Designing a minibinder against ribosomal protein eL30

The target was large ribosomal subunit protein eL30 from Hadesarchaea archaeon.

Target sequence: MGVAEEIRRAAETGQVVVGSRQTLKLLKLGRGKLVLVSSNCPQELKERVEHYCKLAGIKLYSYPGTGIELGVVMGKPYPVSLATVLDPGDSRLLSIVSE

Starting binder: MSFEGQVKDLMLQILEVVKGSPELSEEAESFLNMIKNHIAEAGGKLSPEQKQLTIRMLRKMKEYYKRKMAEQ

Modelled complex:
């Protein structure tokens, strides 16, 4: 939908870091503007990410699609359970998911 | 060939491609396990479109790992 288009635009024109290891590292440093989580992200991992997002004041968006779908949306050749948006680029991603 | 057969075949092919690299094998296994868990959680209820996306991702993953192995 519109969110998927803005995620793709952020990946193409901004800076989006994929993967749980890199996302946790960035969150511990208080870096990132938005974290994207797939619908099937393992519960333990999602809970850890939610915790760090709350502490850092970084918003978390639960994408309704699976890691396969999120990976396809982002143009990655592998599934994506977690990603960190550092720079939304030309996308309206941050405004669309911020309520 | 069935969807399940195609998935299994592609997963074996990917693991064969990365066989000579312990690092890439570990990475590929992690991604393949994510796909296996997705399929298992769906319980056979994947739509034809979801099945096509899964096969497409596995094929892209194979090409990706072929390139990574060639760069070594």

Every structure and binding outcome here was computed, and none was measured in the laboratory.

Variant 1. F31M with K60L was dropped, as it was predicted to bind far worse than the starting design, our first reference. On the binder's second helix, F31 had rested against target Y78 and P79, whereas methionine met P77 and Y78. On the third helix, position 60 traded target P77 for V72, and binder I35 and T54 both left target I68. The binder appeared to have shifted across the surface.

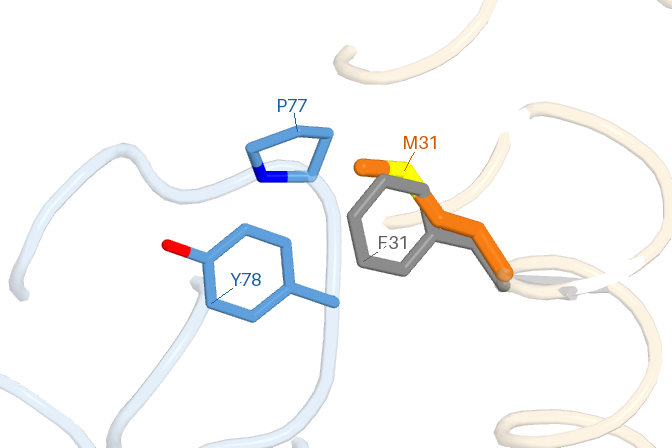
F31M by target P77 and Y78, with the old binder laid onto the new pose, the old side chain gray, the new one orange and target residues blue. Throughout, dashed lines are the polar contacts of just the one model drawn; the text goes by what most predictions agree on, which may be fewer bonds.

Variant 2. It seemed from the model that L53Y with K60L bound much less strongly than the reference. On the binder's third helix, L53 had covered target V72 and K60 had leaned on target P77. The variant could not be placed reliably, so there were no new contacts to interpret.

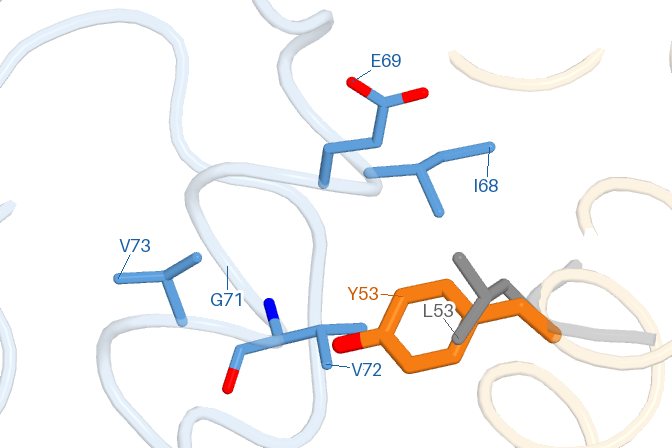
L53Y laid onto the earlier pose, near target I68, E69 and V72.

Variant 3. With E41L and Y64E, predicted binding was sharply diminished. Binder E41 had only grazed target N40, but Y64 had lain against target P77 and Y78. No dependable complex emerged. Putting a charge where a ring had covered two other rings was a plausible cost, though the swaps were not tested separately.

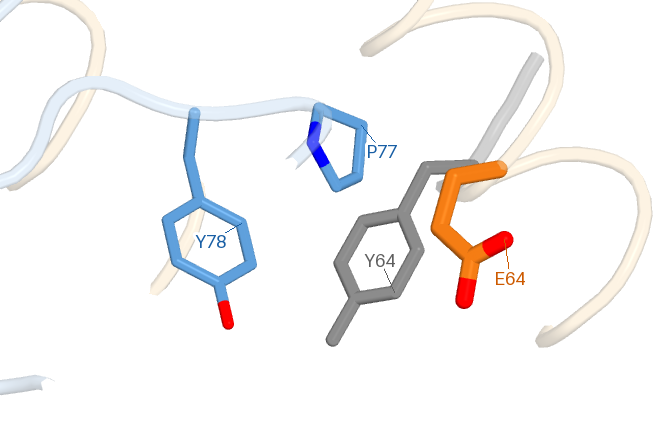
Y64E with target P77 and Y78.

Variant 4. The F31Y, I35L, L53A variant was set aside, with far poorer predicted binding. Binder Y31 still met target Y78 and P79, and L35 still met I68 and P79. The small alanine at 53, however, lost target V72 and only brushed I68. That lost cover may have mattered, as may a subtler misfit of the two conservative swaps.

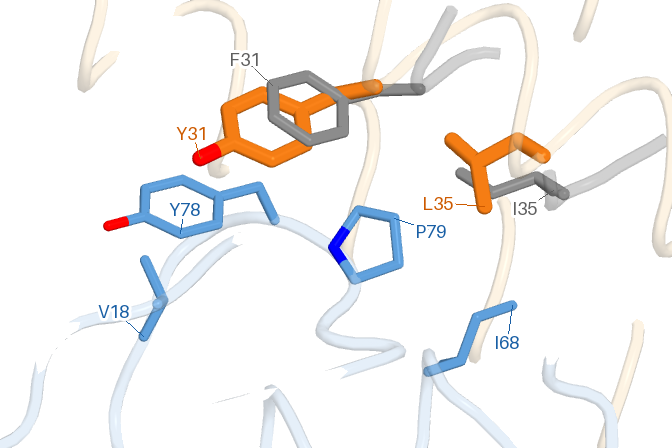
F31Y and I35L with target V18, I68, Y78 and P79.

Variant 5. The combination of F31D, L53I and T54V appeared in the model to bind less strongly than the reference. Aspartate at binder position 31 kept target P79 but lost Y78. Position 53 gave up target V72, and both I53 and V54 only skimmed I68. Staying hydrophobic was evidently not enough to keep those two third-helix contacts.

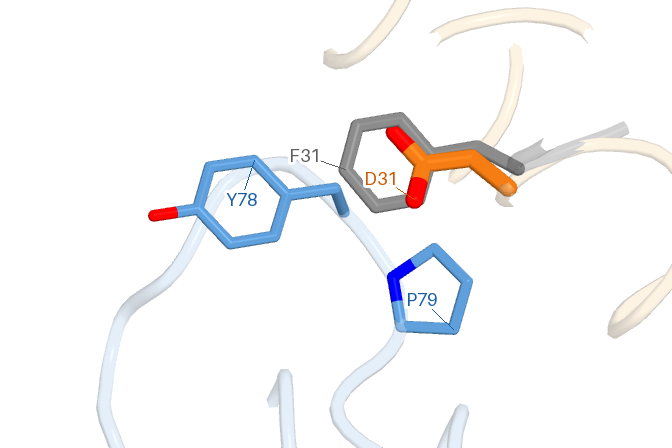
F31D with target Y78 and P79.

Variant 6. With F31L and Q50F, modelled binding fell steeply. Binder Q50 had hardly reached target E69, while phenylalanine settled against T66 and I68. But L31 held only target Y78, losing P79, and binder I35, H38 and K60 lost target I68, T66 and P77, respectively. The new ring may have gained its place at the expense of existing packing.

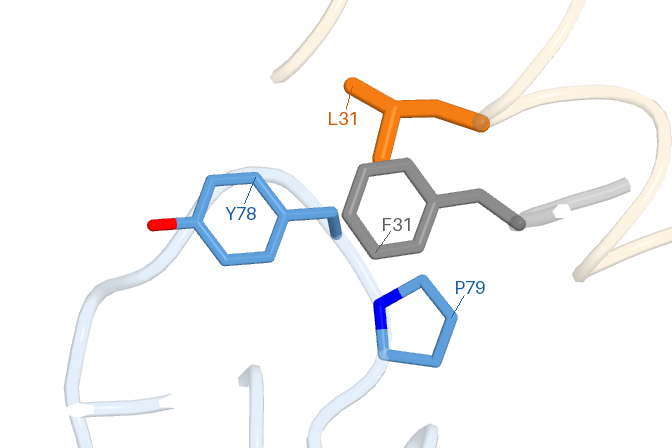
F31L with target Y78 and P79.

Variant 7. The F31H, H38Q variant was a keeper, predicted to bind better, and it became the reference. Binder H31 preserved a flat ring against target Y78 and P79. At 38, also on the second helix, histidine had simply rested on target T66 and I68; glutamine lay against I68 and hydrogen-bonded to its backbone. Binder M34 also picked up target V80. A flexible amide suits an exposed backbone group, so the new bond was a likely contributor, but neither swap was isolated.

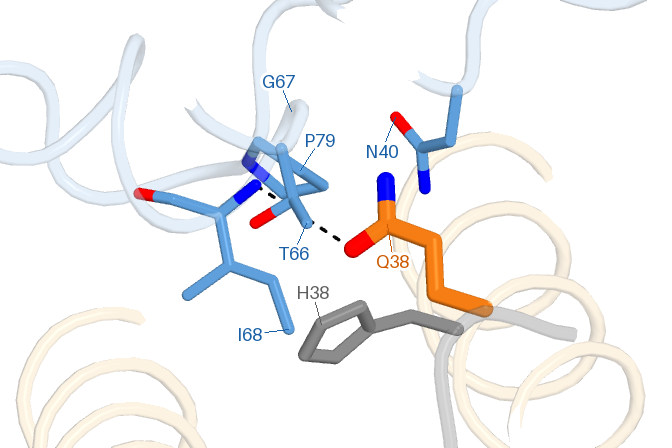
H38Q with target N40, T66, G67, I68 and P79.

Variant 8. It seemed that M34L, M61W and Y64F together left predicted binding far weaker than in the new reference. Binder M34 had stretched across target P79, V80 and S81, while M61 met Y78 and Y64 met P77 and Y78. The model found no convincing arrangement for the variant. Branched leucine and bulky tryptophan may have fitted less easily than the pliable methionines.

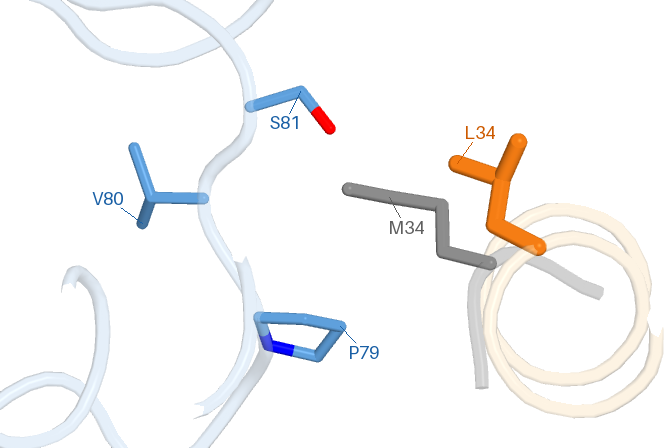
M34L laid onto the earlier pose, beside target P79, V80 and S81.

Variant 9. With L53Y and M57D, computed binding was greatly diminished. Binder L53 had covered target V72, and M57 had occupied the middle of the interface, touching target I68, G71, P77, Y78 and P79. No trustworthy placement was found. Aspartate probably suited this largely nonpolar pocket poorly, being both short and costly to strip of water.

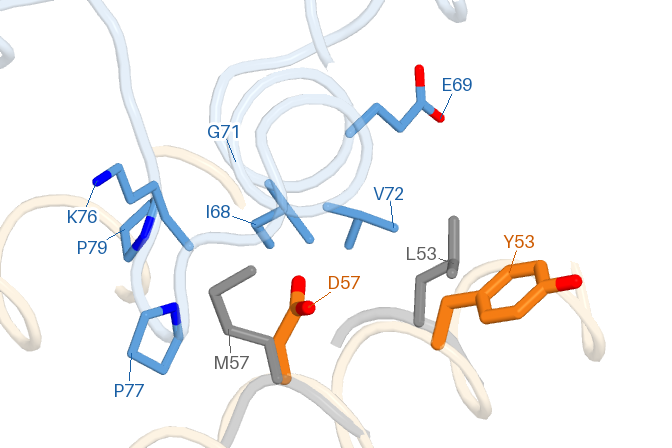
M57D and L53Y laid onto the earlier pose, among target I68, G71, V72, P77 and P79.

Variant 10. The L53M, K60L, Y64F variant was dropped for weaker predicted binding. Binder M53 kept target V72 and added E69, but L60 only brushed V72, K76 and P77, and F64 retained P77 without Y78. Binder H31 also lost target P79, and M34 lost V80 and S81. As in variant 1, binder R56 and M57 picked up V72, suggesting a slide toward that helix and away from the target loop running from K76 to S81.

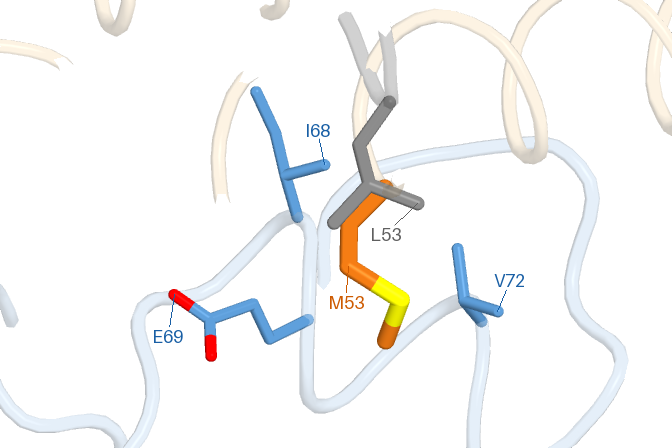
L53M with target I68, E69 and V72.

Variant 11. By prediction, the H31L, E41D, Q50S variant bound much less strongly than the reference. Binder L31 still touched target Y78 and P79. The shorter D41 and S50 lost what had been only glancing contacts with target N40 and E69, and binder M34 lost V80. These modest changes did not explain so large a fall.

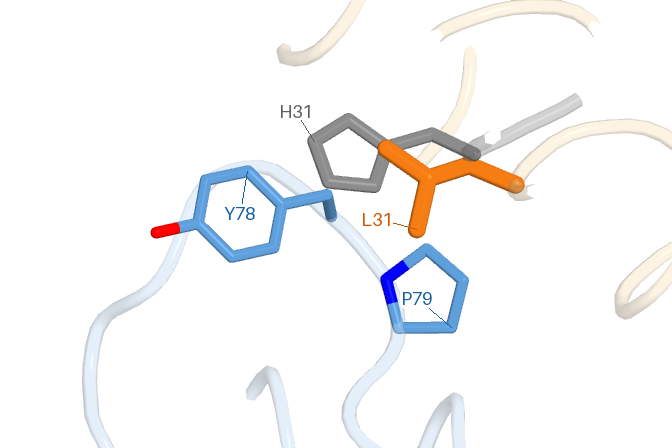
H31L with target Y78 and P79.

Variant 12. With H31K and Q38N, predicted binding was diminished. Binder K31 held target Y78 but not P79. N38 stayed against target I68 and hydrogen-bonded to N40, but lacked the bond to the I68 backbone. Asparagine carries glutamine's amide on an arm one carbon shorter, so reach may have mattered, alongside the loss of the ring at 31.

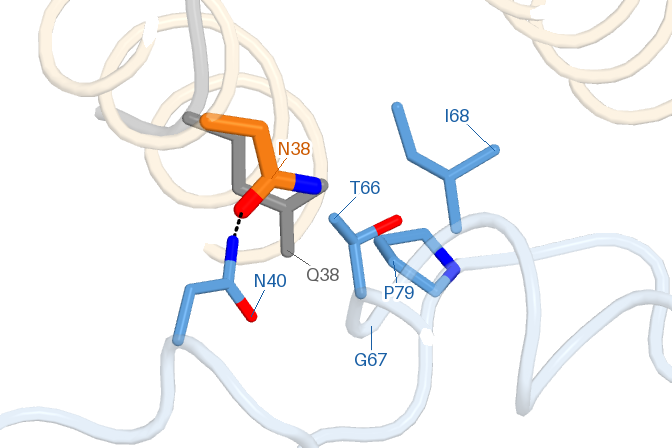
Q38N with target N40, T66, G67, I68 and P79.

Variant 13. The H31Q, Q50M, M57R variant was discarded, with much worse predicted binding and no reliable docked structure. It removed the binder's ring from target Y78 and P79, changed a marginal neighbor of target E69, and placed a charge in the central pocket. Arginine has ample length, but its charged tip was probably unwelcome between target I68 and the prolines.

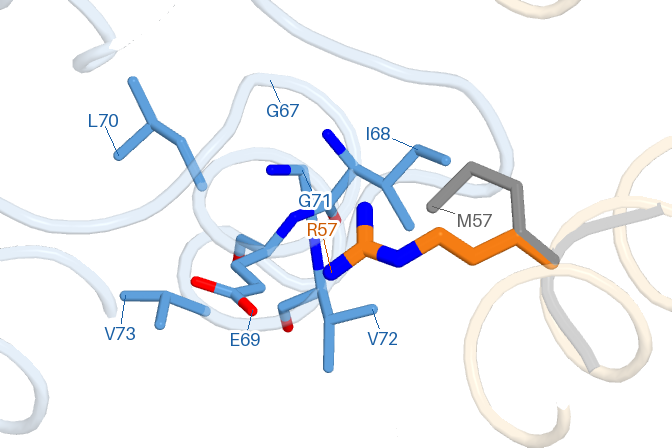
M57R laid onto the earlier pose, by target I68, G71 and V72.

Variant 14. It seemed from the model that the S30E, E41Q, Q50E variant bound more strongly than the reference, and it took over that role, with H31 and Q38 carried along. Binder position 30 had no lasting target contact before or after, Q41 grazed target N40 as glutamate had, and E50 lost the faint touch on target E69. The contacts did not account for the gain. An effect on helix stability or surface charge was possible, but untested.

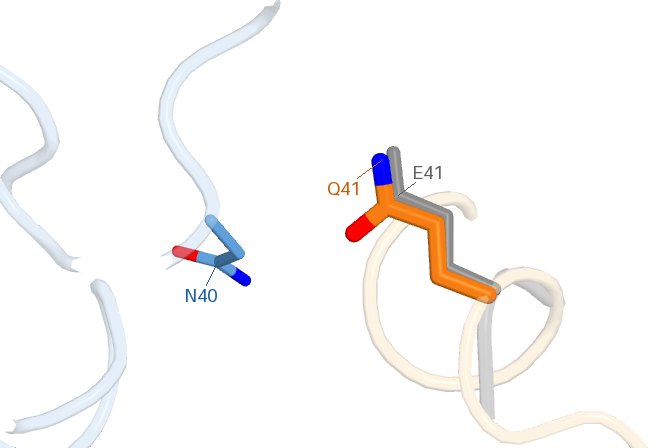
E41Q with target N40.

Variant 15. With M34Q, M61Q and Y64M, expected binding was heavily diminished. Binder Q34 kept target P79 but lost V80 and S81. Q61 and M64 both touched target P77 and both left Y78. New hydrogen bonds ran from binder Q61 and Q41 to the backbones of target P77 and N40, respectively, but Q38 lost its bonds to T66 and the I68 backbone. Binder R56 also came near target R8, a like charge. The new bonds apparently could not repay these costs.

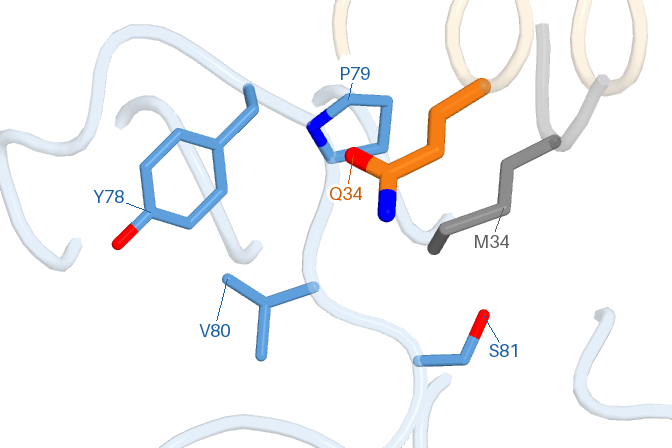
M34Q with target Y78, P79, V80 and S81.

Variant 16. The I35T, T54N, M57I variant was dropped, as its predicted binding was far worse. All three binder positions had pressed on target I68, with I35 and M57 also sharing P79. The model gave no credible complex. Two swaps made this cluster more polar, and isoleucine, though hydrophobic, may have lacked methionine's reach across the pocket.

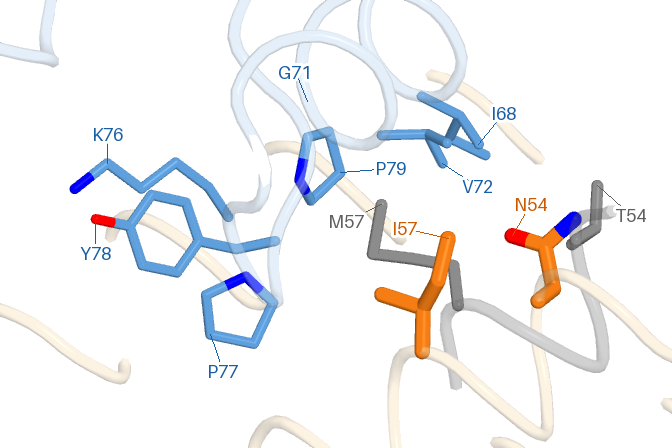
M57I and T54N laid onto the earlier pose, among target I68, G71, P77, Y78 and P79.

Variant 17. The Q38S, L53Y variant appeared in the model to bind less strongly than the reference. There, binder Q38 had hydrogen-bonded to target N40, T66 and the I68 backbone; serine kept only the N40 bond, while still touching I68. Y53 held target V72 but exchanged I68 for E69, so tyrosine could be accommodated in this setting. Binder Q41 gained a bond to target N40, while M34 lost V80 and S81. As with asparagine, a shorter side chain at 38 seemed unable to bridge the site.

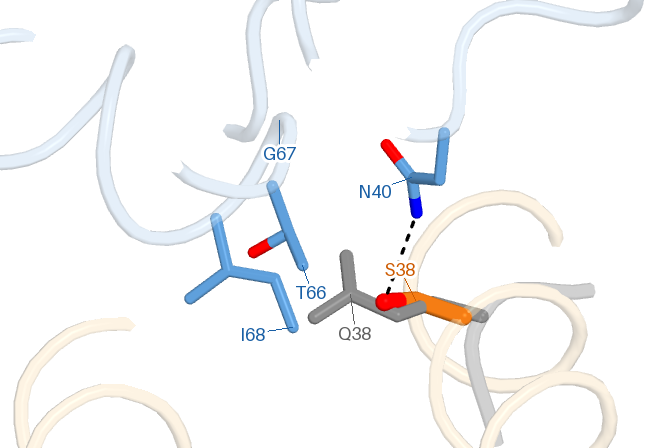
Q38S with target N40, T66, G67 and I68.

The best design overall was variant 14, carrying S30E, F31H, H38Q, E41Q and Q50E. It was predicted to bind far better than the starting design, and its interface was modelled with confidence.

Final binder: MSFEGQVKDLMLQILEVVKGSPELSEEAEEHLNMIKNQIAQAGGKLSPEEKQLTIRMLRKMKEYYKRKMAEQ

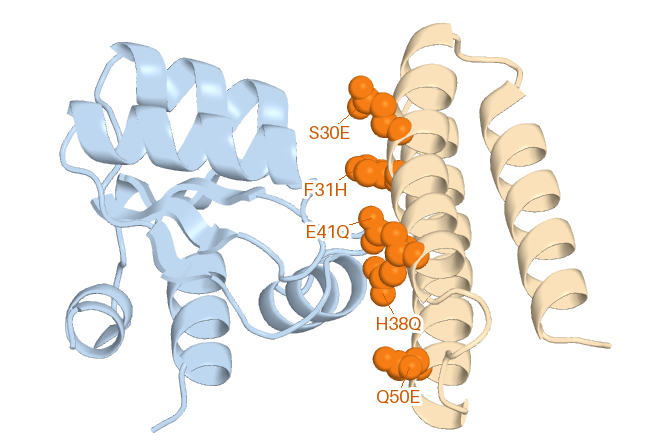
The whole final complex, with the target pale blue, the binder pale orange and side chains that differ from the start as orange spheres.

So what did this target want? Because swaps always came in groups, the preferences at single positions remained inferences. The predictions favored a largely nonpolar face spanning target I68 and V72 and the loop around P77, Y78 and P79. At its center sat the long, flexible, uncharged binder M57, with I35, L53 and T54 gathered around target I68 and L53 also covering V72. Along the loop, they favored a histidine ring at binder position 31, methionines at 34 and 61, and K60 and Y64 against target P77, with Y64 also on Y78. At the polar edge they favored binder Q38, long enough to bond to target N40, T66 and the I68 backbone. Binder E30, Q41 and E50 were favored as a set, for reasons the contacts left open.

The predictions argued against charge or branching at binder position 57, shorter side chains at 38, leucine at 60, and replacing L53 or the residues covering target Y78. Extra hydrophobic contacts or hydrogen bonds did not rescue variants that loosened the hold on target I68 or the loop.